Ranked variants of a minibinder against a bacterial MerR-family transcriptional regulator

Target sequence: MEYTIRQVAEMVDLTTYTLRYYEKEGLLPFIERNEHGNRIFKDNDIEWVQLVCCLRDTGMPIAEIKDYVDLCRVGDETTEQRRQIILEHKLKVEQKIEKMKQSLVKINKKLKCYNNLTIKEETDVCNPNYKIND

Starting binder sequence: MTPREQLVAEDREAVRFIIRTHDEAQARPILEYMFKEMEGEGMTDEAAELRREAEALLAERARRAQ

The site comprised target residues R6, Y17, T18, R20, Y21, Y22, K24, R56 and I62 in helices, and D13, L14 and T15 in a loop. The 66-residue binder met it with helix 1 (including positions 7–21), a loop (position 22) and helix 2 (including positions 26–41). All structures and outcomes were predicted computationally, and none was measured. Each round mutated the incumbent, the best design so far, and was compared with it. Residues belong to the binder unless marked as the target's.

Round 1. The mutations were A to M at position 14, F to Y at 17 and H to E at 22. A14 had touched target Y17, F17 had covered target D13–T15, and H22 had hydrogen-bonded to target R56. The set was predicted to be deleterious. The variant could not be placed reliably, leaving the cause unresolved.

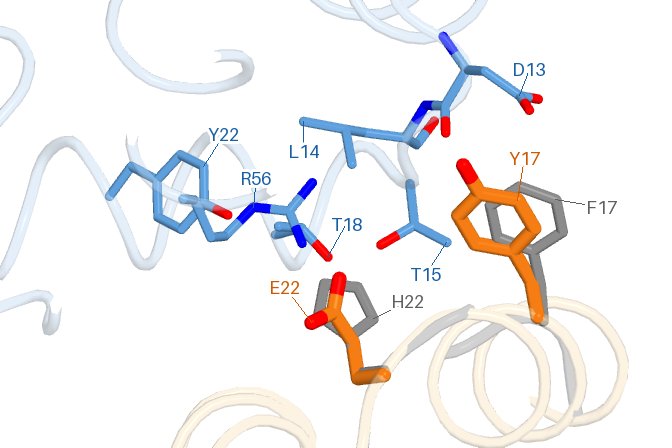
Mutations at 17 (F to Y) and 22 (H to E), overlaid on the incumbent's pose near target D13–T15 and R56, with old side chains gray, new ones orange and target residues blue. Only one of the repeated predictions is pictured each time, with dashes for its possible hydrogen bonds; the discussion ignores those that don't recur across predictions.

Round 2. V became I at position 15, I became V at 30, and Y became F at 33. V15 had lacked steady contact, I30 had met target T18 and Y21, and Y33 had met target R20, Y21 and K24. The predicted effect was deleterious, with no dependable binding geometry. Shortening I30 may have loosened the packing.

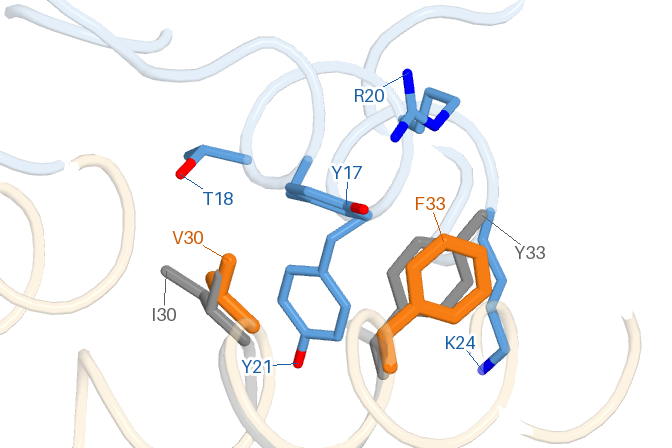
Y to F at 33 and I to V at 30, overlaid near target T18, R20, Y21 and K24.

Round 3. I to F at position 18 and M to L at 34 replaced residues resting on target T15 and Y17, respectively. This pair was predicted to be deleterious. Docking was uncertain, but either the ring or the branched leucine could have fitted poorly.

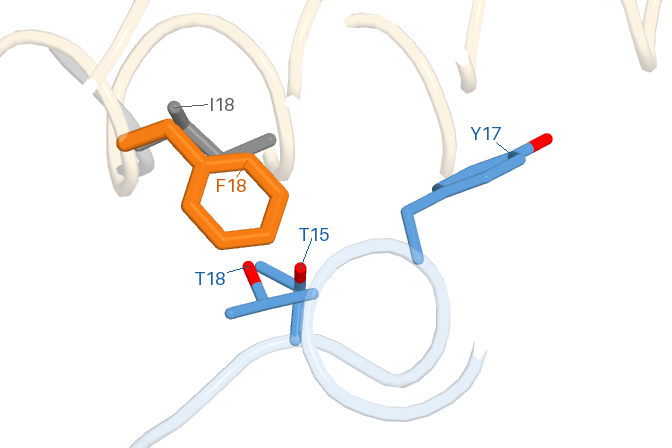
I to F at 18, overlaid near target T15, Y17 and T18.

Round 4. A to Y at position 14 and M to F at 34 altered two neighbors of target Y17. The result was deleterious in the prediction, and no clear arrangement emerged. The added rings may have crowded the target tyrosine.

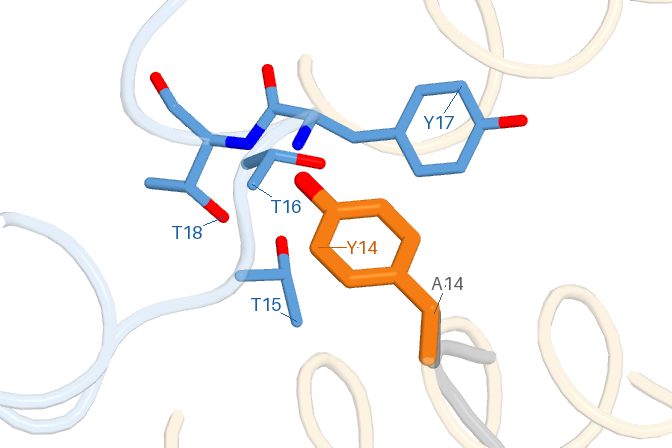
A to Y at 14, overlaid near target T15 and Y17.

Round 5. D became E at position 11, and E became D at 37. Both had touched target Y17, with D11 hydrogen-bonding to it and E37 also forming a salt bridge with target R20. The exchange was predicted to be deleterious and left the complex ill-defined. Since charge was conserved, side-chain reach probably mattered.

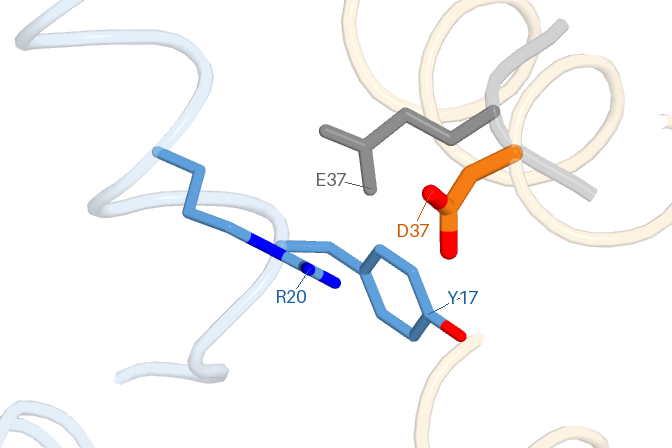
E to D at 37, with target Y17 and R20.

Round 6. E to D at position 37 shortened the salt-bridge partner of target R20, while M to F at 38 replaced a residue grazing target Y17. A deleterious effect was predicted, without a trustworthy pose. Aspartate may have been too short, although it was never tested alone.

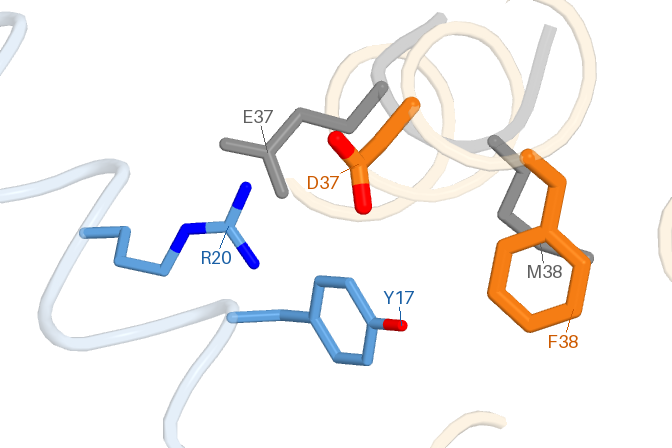
E to D at 37 and M to F at 38, with target Y17 and R20.

Round 7. I to N at position 18 and Q to D at 26 changed residues lying against target T15 and R56, respectively. Together they were predicted to be deleterious. Placement was unreliable, and lost nonpolar packing perhaps outweighed any attraction between aspartate and the target arginine.

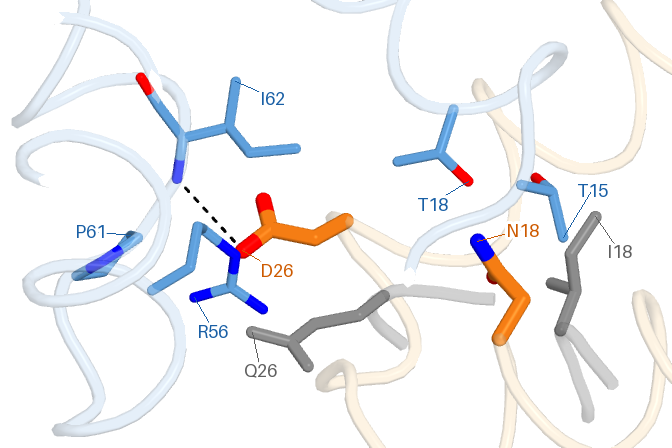
Q to D at 26 and I to N at 18, with target T15 and R56.

Round 8. D to V at position 11 and E to L at 37 made the polar partners of target Y17 and R20 hydrophobic. Modelling rated this deleterious and gave no settled interface. Neither side chain could supply the former hydrogen bond or salt bridge, a plausible cause.

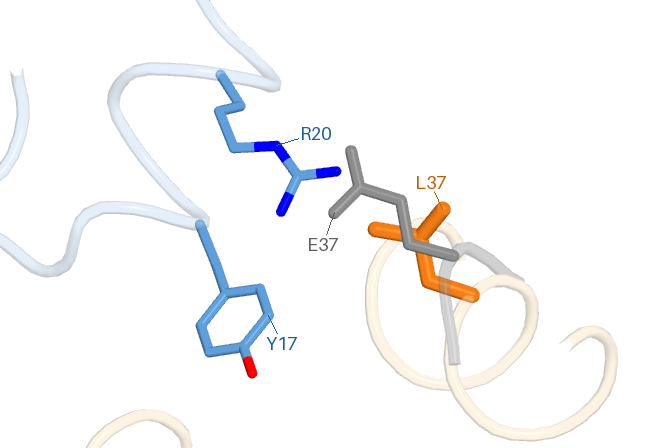
E to L at 37, with target Y17 and R20.

Round 9. E became N at position 10, which had brushed target R6, and M became I at 34, which had contacted target Y17. The pair was predicted to be deleterious, with the binder's location in doubt. Either the lost charge or isoleucine's stiffer shape could have contributed.

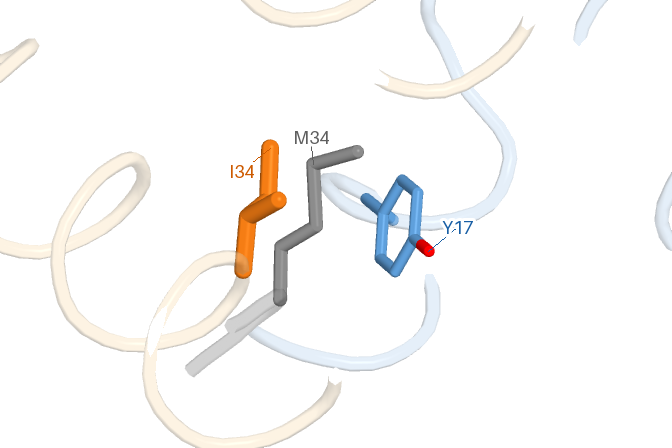
M to I at 34, with target Y17.

Round 10. I to H at position 30 accompanied M to I at 34. I30 had leaned on target T18 and Y21, and M34 on target Y17. The computed effect was deleterious, and new contacts could not be assigned. Polar histidine may have suited this packed position poorly.

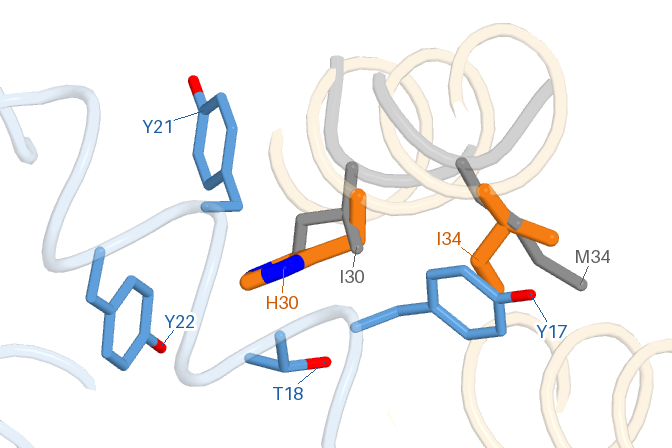
I to H at 30 and M to I at 34, overlaid near target Y17, T18 and Y21.

Round 11. D to F at position 11 replaced the hydrogen-bond partner of target Y17, and Y to V at 33 removed the ring beside target R20, Y21 and K24. These mutations were predicted to be deleterious. No firm pose resulted, possibly reflecting loss of the bond, the broad aromatic surface or both.

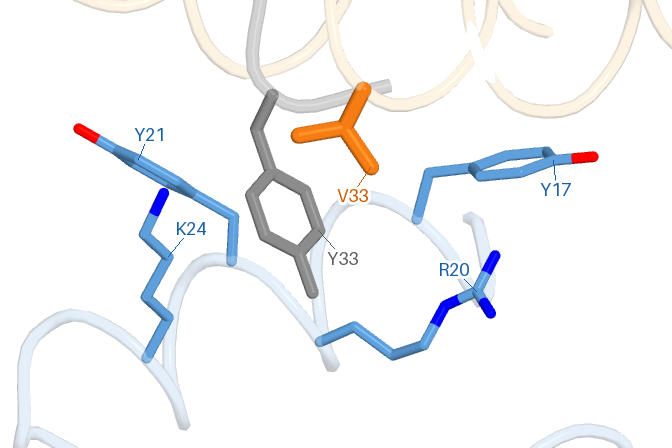
Y to V at 33, with target R20, Y21 and K24.

Round 12. D to M at position 11 and E to Q at 37 neutralized the acids facing target Y17 and R20. The prediction was deleterious and the geometry uncertain. Glutamine can hydrogen-bond but cannot form a salt bridge, which may have been part of the cost.

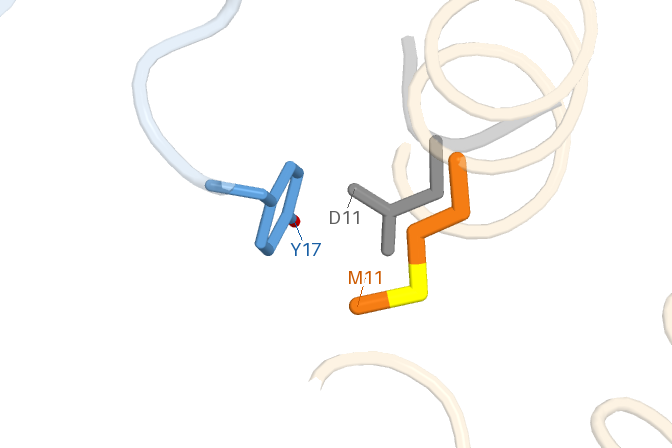
D to M at 11, with target Y17.

Round 13. D became V at position 11, previously bonded to target Y17, and P became E at 29, previously against target Y21. The combination was predicted to be deleterious, so the starting design remained the incumbent. No reliable contacts emerged, but every variant lacking D11 had ranked lower, suggesting that its hydrogen bond mattered.

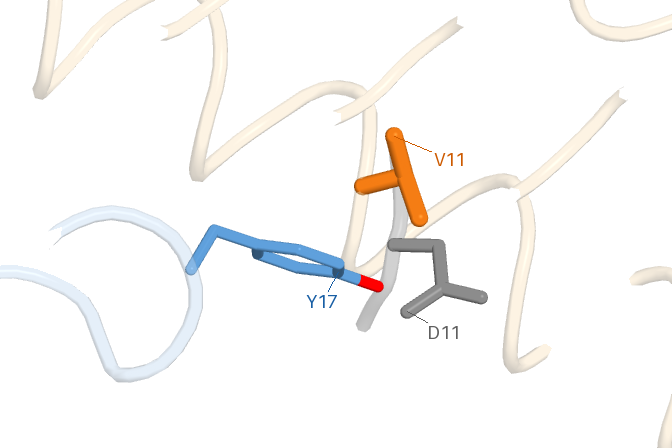
D to V at 11, with target Y17.

Round 14. A to D at position 14 was paired with Y to F at 33. A14 had touched target Y17, and Y33 target R20, Y21 and K24. The pair was predicted to be beneficial and was carried forward. D14 reached target T15 as well as Y17, F33 kept the tyrosine's contacts, and E37 stopped packing against target Y17. The added reach at 14 may have helped, though neither mutation was isolated. F33 had also appeared in round 2, so it did not ensure a gain.

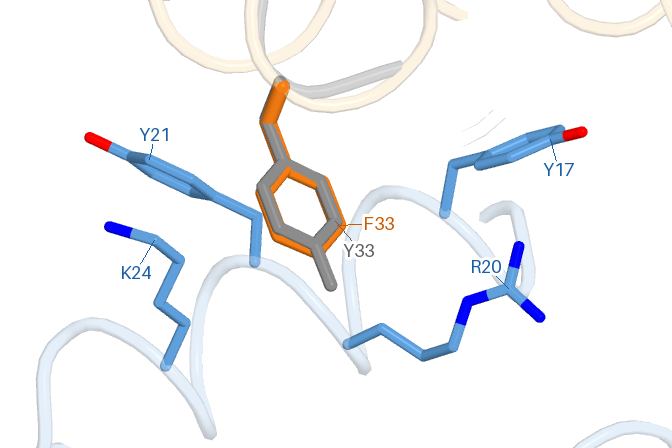
Y to F at 33, with target R20, Y21 and K24.

Round 15. The mutations were F to T at position 17, I to T at 18 and M to I at 34. The old residues had contacted target D13–T15, T15 and Y17, respectively. A strongly deleterious effect was predicted, and the binder had no credible placement. Nonpolar packing may have been thinned at too many points.

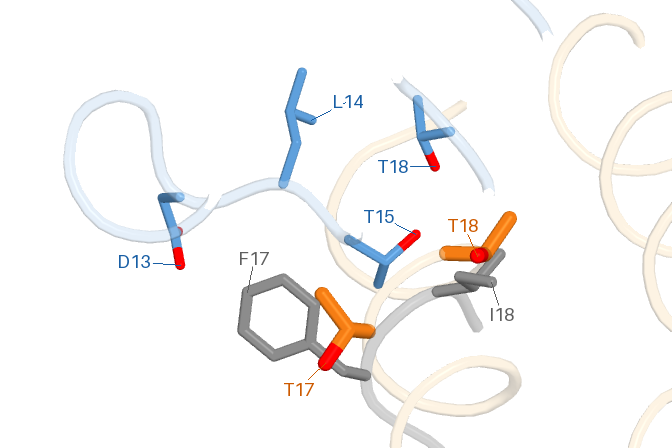
F to T at 17 and I to T at 18, with target D13–T15 and T18.

Round 16. D became N at position 14, F became V at 17, and P became K at 29. D14 had met target T15 and Y17, F17 target D13–T15, and P29 target Y21. This set was predicted to be strongly beneficial, and the variant became the incumbent. N14 and K29 kept those partners, while V17 touched only target L14 and T15. T21 gained contact with target L14, H22 met target T18 and hydrogen-bonded to target Y22, and Q26 left target R56. The smaller valine may have let the binder settle closer, and replacing proline may have steadied helix 2, but the contributions could not be separated.

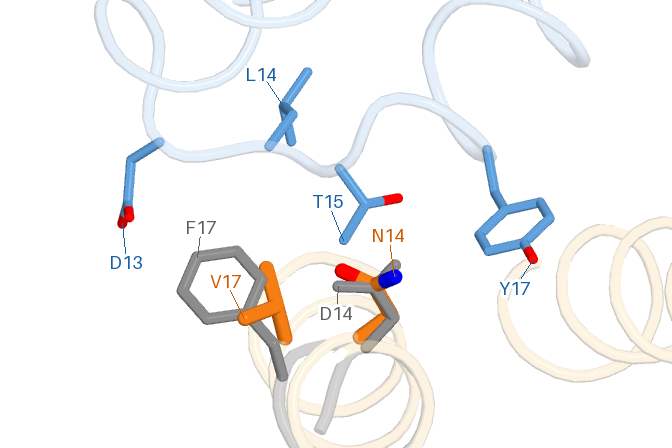
F to V at 17 and D to N at 14, with target D13–T15 and Y17.

Round 17. L to K at position 7 changed a residue without steady contact, and N to D at 14 restored aspartate beside target T15 and Y17. The predicted effect was beneficial, and both were retained. K7 hydrogen-bonded to target Y17, while D14 kept the same partners. The new bond was a plausible reason, although the restored charge could also have helped.

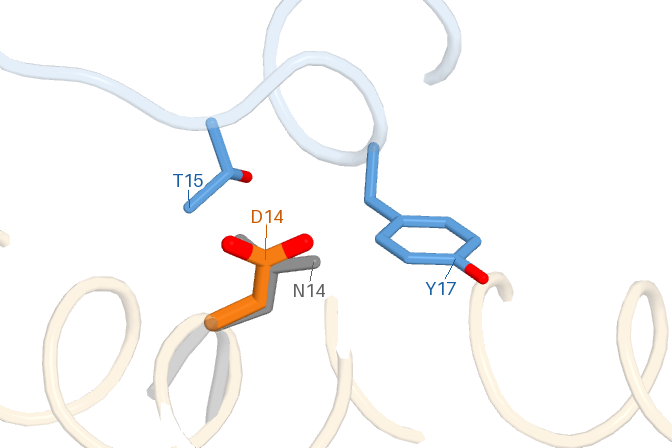
N to D at 14, with target T15 and Y17.

Round 18. I became L at position 19, H became M at 22, and E became L at 41. Only H22 had made steady contacts, touching target T18 and hydrogen-bonding to target Y22. The set was predicted to be strongly deleterious and was discarded. M22 merely grazed target L14, T18 and Y22, and neither leucine engaged the target. V17 and T21 lost target L14, and the Q26 hydrogen bond moved from target Y21 to target R56. Losing histidine probably shifted the interface, though indirect effects of the leucines remained possible.

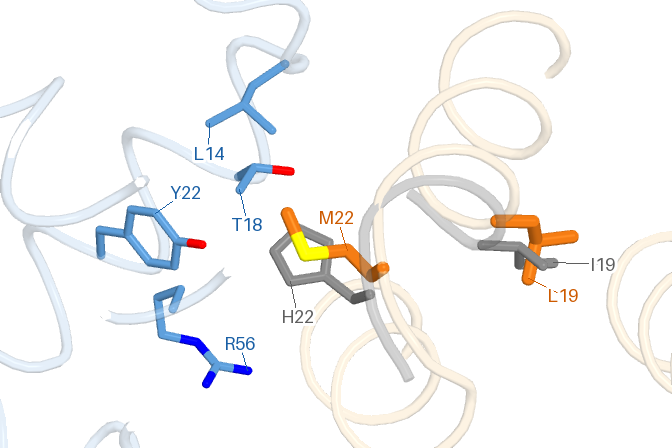
H to M at 22 and I to L at 19, with target L14, T18, Y22 and R56.

The best design came from round 17 and ranked far above the start, with a confidently predicted interface. It carried K7, D14, V17, K29 and F33.

Final binder sequence: MTPREQKVAEDREDVRVIIRTHDEAQARKILEFMFKEMEGEGMTDEAAELRREAEALLAERARRAQ

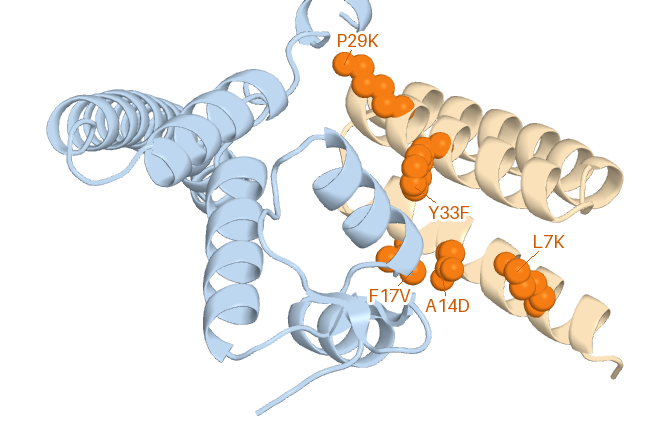
The final complex, with the target pale blue, the binder pale orange and side chains differing from the start as orange spheres.

The predictions favored surrounding target Y17 with hydrogen-bonding side chains at 7 and 11, aspartate or asparagine at 14, and flexible methionine at 34. Around target Y21, they favored hydrogen-bonding Q26, long-chained K29, hydrophobic I30 and an aromatic ring at 33. Compact V17 and T21 suited the target loop, and H22 supplied a hydrogen bond to target Y22. E10, R20 and E37 provided complementary charges for target R6, D13 and R20, respectively. The predictions disfavored combinations that replaced D11, I18, H22, I30, M34 or E37, or put a bulky residue at 14. Because mutations always came in groups, each single-position preference remained an inference.